# Side-chain requirements at an antibody interface with a Neorickettsia endonuclease

The site on this Neorickettsia endonuclease posed a problem of mixed chemistry: an arginine-rich strand, a glutamate-bearing helix and exposed hydrophobic side chains lay close together. An antibody Fv covering them had to bury nonpolar surface while compensating charged groups for the water they lost. All structures were predicted, and changes in binding were judged by calculation rather than by experiment.

Target sequence: MLKRSYRRSLNDLVGRLAEMIVALHLSIKGYMLLCRRYRNPYCELDLVCAKHEVLLFAEVKFRSSLQAVETMVDYARMEKMYPASEIFCTEFELYYRFERIFKVFLITPSVLQIITL

Starting Fv: VH: EVQLVQSGAEVKKPGASVKVSCKASGYTSPLAILHWVRQAPGQGLEWIGGIYLNFNDAKYRQKFQGRVTMTADTSTSTVYMELSSLRSEDTAVYYCARFPTGYPSDNDPADTAVWGQGTLVTVSS VL: DVQVTQSPSSLSASVGDRVTITCRSSQSVYERYGYTRLSWYLHKPGKAPQLLIYEASNRASGVPDRFSGSGSGTDFTLTISSLQPEDFATYYCMQSRFTRVTFGQGTKVEIK

A model of the two together, with the target as the first chain:
Amino acid sequence: MLKRSYRRSLNDLVGRLAEMIVALHLSIKGYMLLCRRYRNPYCELDLVCAKHEVLLFAEVKFRSSLQAVETMVDYARMEKMYPASEIFCTEFELYYRFERIFKVFLITPSVLQIITL
Amino acid sequence: EVQLVQSGAEVKKPGASVKVSCKASGYTSPLAILHWVRQAPGQGLEWIGGIYLNFNDAKYRQKFQGRVTMTADTSTSTVYMELSSLRSEDTAVYYCARFPTGYPSDNDPADTAVWGQGTLVTVSS
Amino acid sequence: DVQVTQSPSSLSASVGDRVTITCRSSQSVYERYGYTRLSWYLHKPGKAPQLLIYEASNRASGVPDRFSGSGSGTDFTLTISSLQPEDFATYYCMQSRFTRVTFGQGTKVEIK
């Protein structure tokens, strides 16, 4: 119980830091951060950002090494992200007509690398 | 904590226009929508329209289409509602409000409503 | 615009009574992905409206257990299981869809 609680707190801190790094990267590229960790019945959307008429749904993953690259594509996750994006655009109708883009950003401790699909 | 502070009471003649302001203070989400609601004496709550605070994009109740204009000044976090061609029936207290969003995020917990203090607009000859 | 009709428009009741207020929407407020945008508010003169119920059935923070909401689609109900002296007020249902909002006409609950 205590060891599990401590590990969960550390993982959450690392995840939040990785999300902040990606958010800063996207801001430098001209994206506006709309919200973080948008929670709906299908999944939690890590970052939702907009630029022009593009709505970017960013998944942020922290990995200890790049050798986990072959697991970047998660079709089961994508099946949840698309309906979650529909809920977002239904709630915020301004974005209804935006082009939706889904990207995965990978952060590692030895190499700060952002990999998109 | 978000607070909504509105401009003061106004007295207008029929046919004139009125412009009411609502300033949001405290943290506001980039997705924030501010709504305008009125209550005439002895009547219920009536939605007039809503506007995205940071994108100056508004939707109006059909009844008010053509008479109402809502604008936002993102630099001051202030929205405005202008109602034209005033009639005695437009005498009411006008509120700005932020309603709960559907689903929470780290930017918006989605379980609260915030109301301005209200602005009395009296239309009389 | 979506129309919302409350019933009754007023009622008289005694402390301890069970009170039921209904709300009917002209169009379904159910979203394709299981989201219901229907809220209930309590309003007393001279005070801002108070959120009681959001998403049809969820009590807002600090709202007593005697308040409950139910319903789906176009038909919704607010129930006060045992009316208290502080519950004499006007009650409104509020629906939203695509960020558009409609209030019911209100139900005034008066002391008998």
């Amino acid at each position: 119980m205590l060891k599990r609680s401590y590990r969960r707190s550390l993982n959450d801190l690392v995840g939040r830091l990785a999300e902040m790094i990606v958010a800063l990267h996207l801001s430098i590229k001209g994206y506006m951060l709309l919200c973080r960790r948008y929670r709906n019945p299908y999944c939690e959307l890590d970052l939702v950002c907009a630029k022009h008429e593009v709505l970017l749904f960013a998944e942020v993953k922290f990995r200890s090494s790049l050798q986990a690259v072959e697991t970047m594509v998660d079709y089961a996750r994508m099946e949840k992200m698309y309906p979650a994006s529909e809920i977002f655009c239904t709630e915020f109708e301004l974005y209804y007509r935006f082009e939706r883009i889904f990207k995965v950003f990978l952060i590692t401790p030895s190499v700060l690398q952002i990999i998109t699909l | 904590e978000v607070q909504l502070v509105q401009s003061g009471a106004e007295v207008k003649k029929p046919g004139a226009s009125v412009k009411v302001s609502c300033k949001a203070s405290g943290y506001t989400s980039p997705l924030a929508i501010l709504h305008w609601v009125r209550q005439a004496p002895g009547q219920g709550l009536e939605w007039i329209g809503g506007i995205y605070l940071n994108f100056n994009d508004a939707k109006y109740r059909q009844k008010f289409q053509g008479r109402v204009t809502m604008t936002a000044d993102t630099s001051t976090s202030t929205v405005y509602m202008e109602l034209s061609s005033l009639r005695s029936e437009d005498t009411a207290v006008y509120y700005c409000a932020r309603f709960p969003t559907g689903y929470p995020s780290d930017n918006d917990p989605a379980d609260t409503a915030v109301w301005g203090q209200g602005t009395l607009v009296t239309v009389s000859s | 615009d979506v129309q919302v009709t409350q019933s009754p428009s007023s009622l008289s009741a005694s402390v301890g009574d069970r009170v039921t207020i209904t709300c009917r929407s002209s169009q379904s407020v159910y979203e394709r992905y299981g989201y219901t945008r229907l809220s209930w508010y309590l309003h007393k003169p001279g005070k801002a409206p108070q959120l009681l119920i959001y998403e049809a059935s969820n009590r807002a923070s600090g709202v007593p257990d005697r308040f409950s909401g139910s319903g789906s689609g176009t038909d919704f109900t607010l129930t006060i299981s045992s009316l208290q002296p502080e519950d004499f007020a006007t009650y409104y249902c509020m629906q939203s869809r695509f960020t558009r909002v409609t209030f019911g006409q209100g139900t005034k609950v008066e002391i008998k």

Residues were numbered sequentially along each chain, not by an antibody convention. Each design was built on, and compared with, the best so far, termed the working design.

## The acidic helix and the basic strand

The mutation F to G at light-chain position 98 scored above the starting design and was carried forward. In CDR-L3, the phenylalanine had rested against target T90 and E93, whereas glycine only grazed these residues and E91. Lost packing did not explain the gain, but removing the ring may have left the acidic surface better solvated or relaxed the loop.

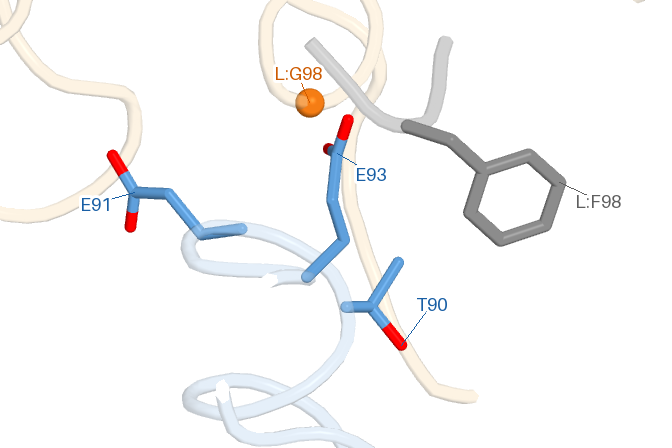
Light-chain F (gray) to G (orange) at position 98, with target T90, E91 and E93 in blue. These views use one predicted model apiece and draw its polar contacts as dashes; the text follows the consensus of the predictions, so the two can differ.

N to D at heavy-chain position 107 was favored by the calculation and joined the working design. This CDR-H3 residue gave up its contact with target C35, kept its hydrogen bond to the backbone of R36, and gained a salt bridge with that arginine. Adding a complementary charge with almost no change in shape probably accounted for the improvement.

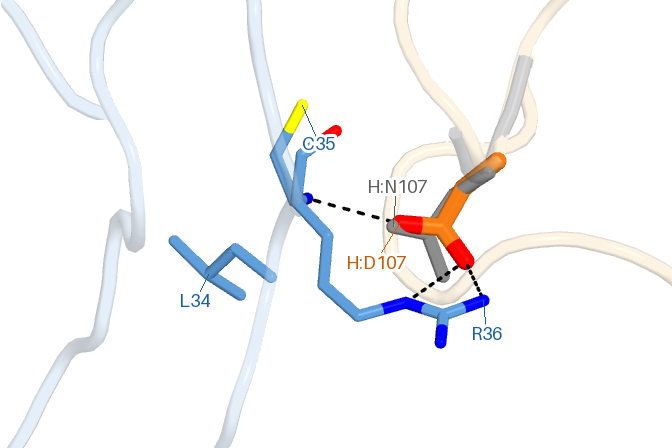
Heavy-chain N to D at position 107, beside target L34, C35 and R36.

## The hydrophobic patch and the CDR-H3 backbone

L to Q at heavy-chain position 31 scored far below the working design and was discarded. The CDR-H1 leucine had nestled among target L34, F88, F92 and Y95. The variant could not be placed reliably on the target, so its contacts were unknown, but a polar amide would plausibly be costly to bury there.

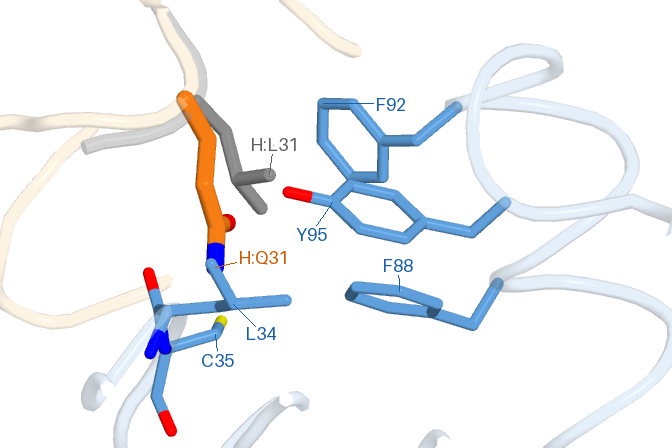
Heavy-chain L to Q at position 31, overlaid on the earlier pose with target L34, C35, F88, F92 and Y95.

A design combining T to N at heavy-chain position 101 with P to H at heavy-chain position 104 underperformed in silico and was set aside. Position 101 remained marginal to the interface, while histidine kept the proline's main-chain hydrogen bond with target R39 and added packing against it. Nearby, heavy-chain G102 lost its hydrogen bond to target E91, and heavy-chain S105 its contact with target Y38. The loop may have shifted, although neither mutation could be blamed alone.

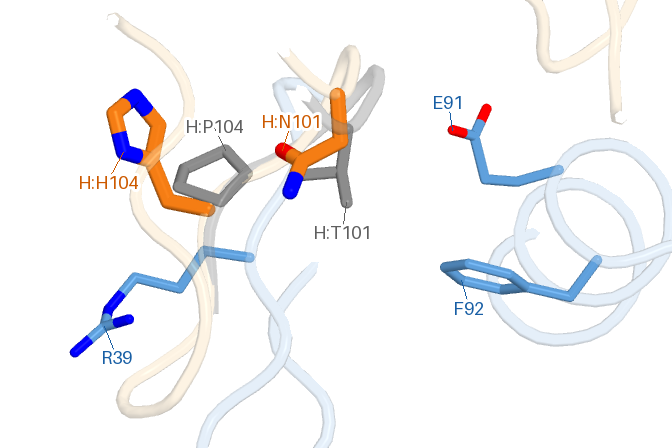
Heavy-chain T to N at position 101 and P to H at position 104, with target R39, E91 and F92.

L to R at heavy-chain position 31 was strongly disfavored by the calculation, and leucine stayed. No trustworthy binding arrangement emerged for the arginine variant. Together with the glutamine result, this suggested that the patch around target L34 and F88 needed a nonpolar partner.

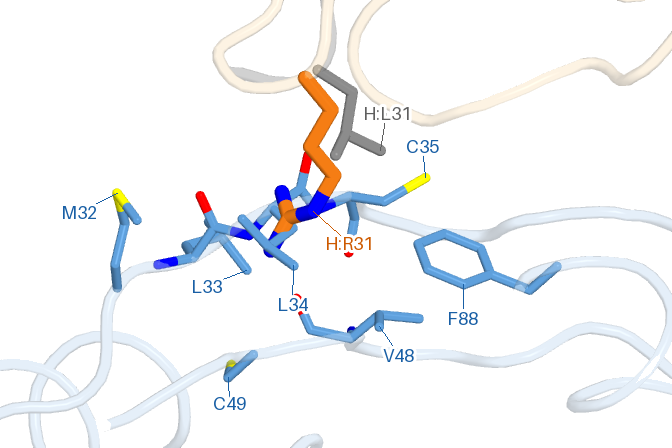
Heavy-chain L to R at position 31, overlaid on the earlier pose near target M32, L34, C35 and F88.

P to T at heavy-chain position 104 scored below the working design and was not kept. The main-chain bond to target R39 survived, but heavy-chain Y103 exchanged contacts with target P41 and I87 for one with F92. Heavy-chain G102 again lost its hydrogen bond, and heavy-chain D106 approached the like-charged target E19. Both proline replacements were consistent with its rigid ring holding the neighbouring residues in place.

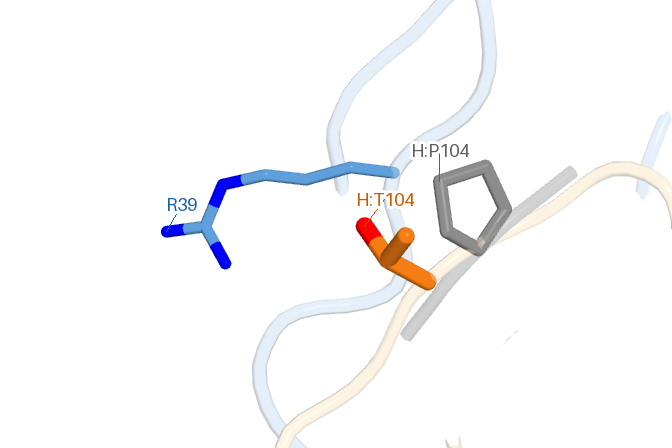
Heavy-chain P to T at position 104, next to target R39.

## The helix and its adjoining surface

Y to W at heavy-chain position 52, paired with D to Q at heavy-chain position 107, was expected to hurt binding greatly, and both were dropped. In CDR-H2, tryptophan lay against target F92, L94 and Y95 but lacked the tyrosine's hydrogen bonds to the E93 and L94 backbone. Glutamine touched target C35 and still bonded to the R36 backbone, but forfeited the salt bridge. The added packing apparently could not offset these polar losses, whose separate costs were unresolved.

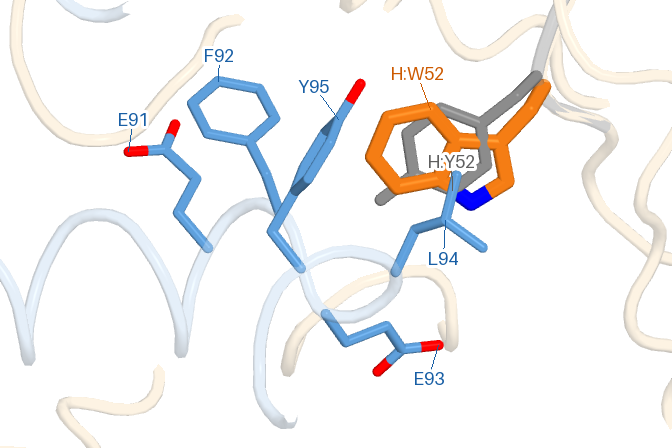
Heavy-chain Y to W at position 52, with target E91 through Y95.

P to M at heavy-chain position 30, paired with S to K at light-chain position 96, outperformed the working design in silico, and both were adopted. Methionine retained the proline's contact with target L34 and also reached M32. Lysine formed a salt bridge with target E91, where serine had made no lasting contact. Either wider hydrophobic coverage or charge pairing could have helped, despite the loss of the heavy-chain G102 hydrogen bond.

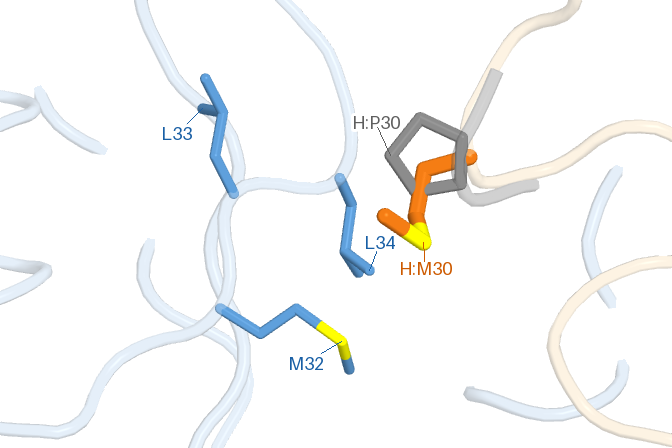
Heavy-chain P to M at position 30, beside target M32, L33 and L34.

Y to R at light-chain position 35 scored about level with the working design, so tyrosine remained. It had leaned on target T90 and hydrogen-bonded to E91; arginine instead leaned on I87 and formed a salt bridge with E91. One set of interactions seemingly substituted for the other.

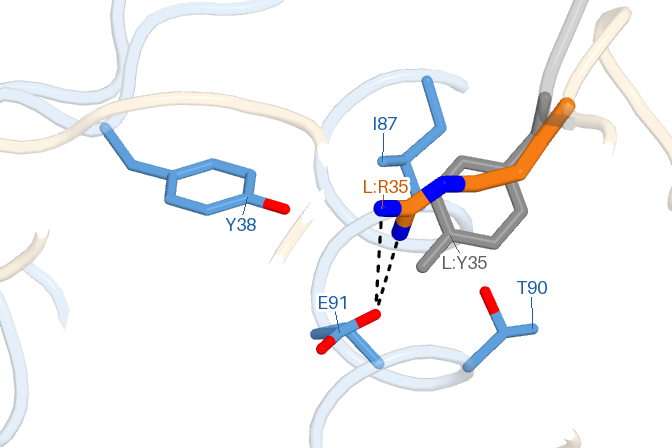
Light-chain Y to R at position 35, with target Y38, I87, T90 and E91.

The combination of Y to M at heavy-chain position 52 and Y to N at light-chain position 33 was disfavored by the calculation and left behind. Methionine preserved contact with target L94 but not the hydrogen bond to the E93 backbone. The light-chain tyrosine had spanned target Y42, P83, E86 and I87, a surface that the smaller asparagine scarcely reached. Either loss could have contributed.

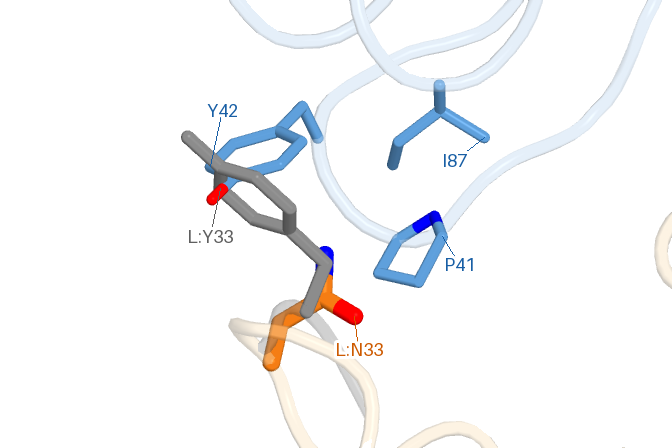
Light-chain Y to N at position 33, with the earlier binder overlaid on the new pose near target P41, Y42 and I87.

## The basic strand and its surroundings

D to E at heavy-chain position 106 was expected to make little difference and was not adopted. Glutamate maintained the salt bridge with target R16 and the main-chain bond and packing with R36, but lost the R39 salt bridge and the R37 contact. Keeping the charge and backbone pairing may have been sufficient.

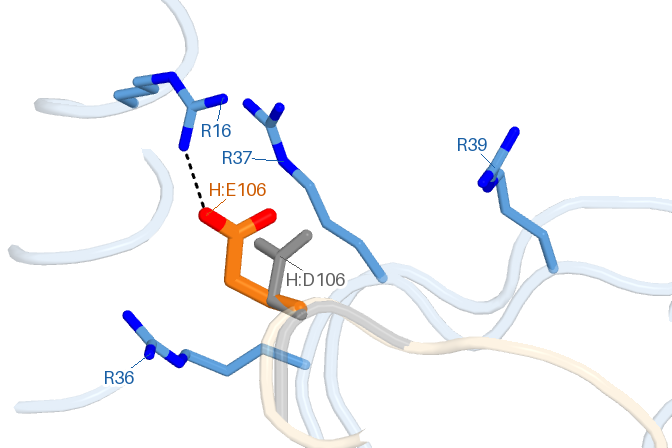
Heavy-chain D to E at position 106, among target R16, R36, R37 and R39.

Y to W at heavy-chain position 27 was roughly neutral in silico, leaving the working design unchanged. Tyrosine had only brushed target R36, and tryptophan found no consistent partner, as suited a peripheral position.

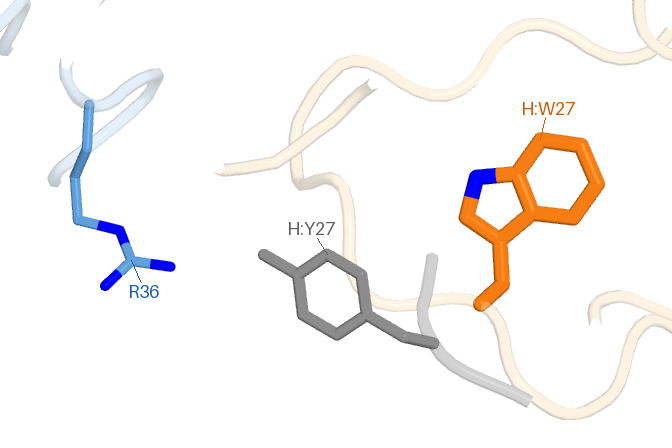
Heavy-chain Y to W at position 27, near target R36.

G to L at heavy-chain position 102 scored on a par with the working design, and glycine was retained. A glancing contact with target E91 became a backbone hydrogen bond once more. That bond therefore seemed to matter little by itself.

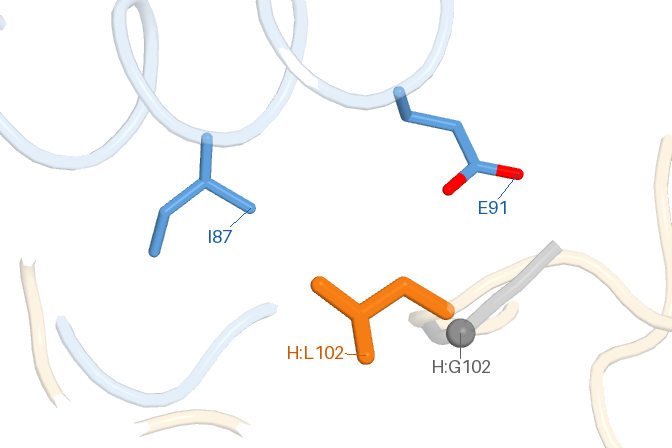
Heavy-chain G to L at position 102, with target I87 and E91.

S to Q at heavy-chain position 105, together with T to N at light-chain position 99, underperformed in silico and was not retained. Glutamine added target C35 to the serine's contact with Y38, while asparagine lost the threonine's hydrogen bond to target E93. Heavy-chain D107 also lost its bond to the target R36 backbone. These polar losses may have outweighed the extra packing, though neither mutation was assessed alone.

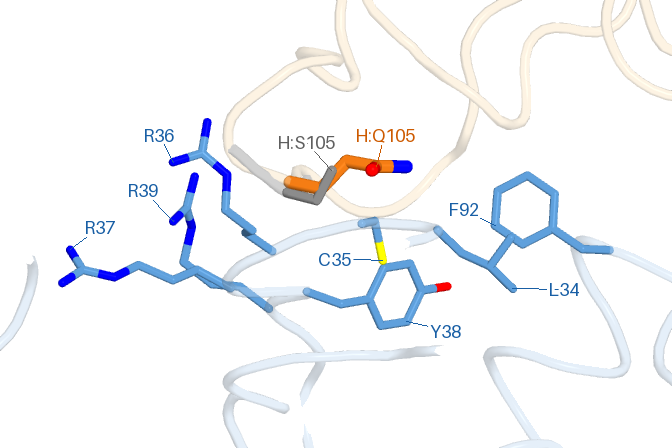
Heavy-chain S to Q at position 105, with target L34 through R39 and F92.

## The interface as a whole

The best design scored far above the start. It carried P to M at position 30 and N to D at position 107 of the heavy chain, with S to K at position 96 and F to G at position 98 of the light chain. Its interface was predicted with confidence.

Final Fv: VH: EVQLVQSGAEVKKPGASVKVSCKASGYTSMLAILHWVRQAPGQGLEWIGGIYLNFNDAKYRQKFQGRVTMTADTSTSTVYMELSSLRSEDTAVYYCARFPTGYPSDDDPADTAVWGQGTLVTVSS VL: DVQVTQSPSSLSASVGDRVTITCRSSQSVYERYGYTRLSWYLHKPGKAPQLLIYEASNRASGVPDRFSGSGSGTDFTLTISSLQPEDFATYYCMQKRGTRVTFGQGTKVEIK

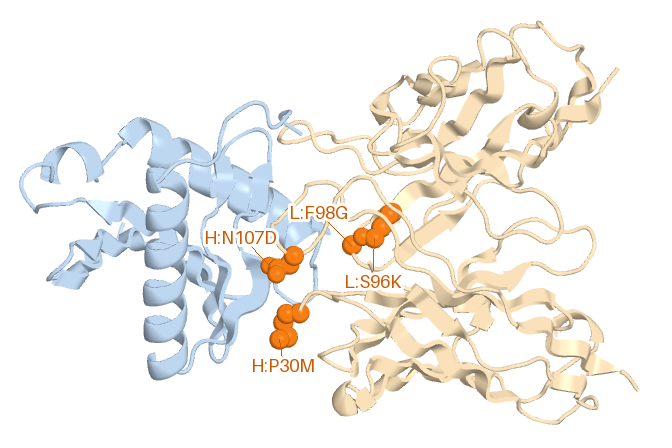
The final complex, with the target pale blue, the binder pale orange and side chains differing from the start as orange spheres.

The predictions favored matching each region's chemistry. The hydrophobic patch called for a nonpolar side chain at heavy-chain position 31, flanked by heavy-chain M30 and F55. The basic strand suited acidic residues at heavy-chain positions 106 and 107, with heavy-chain P104 pairing along its backbone and Y103 packed alongside. On the helix, target E91 was met by light-chain Y35, R37 and K96, and glycine was preferred to phenylalanine at light-chain position 98. Paired mutations gave more tentative support to keeping heavy-chain Y52 and light-chain T99 for hydrogen bonding, and light-chain Y33 for aromatic coverage.

The calculations argued against polar or charged residues at heavy-chain position 31, against replacing heavy-chain P104, and against gaining bulk at the expense of polar contacts with target R36 and E93.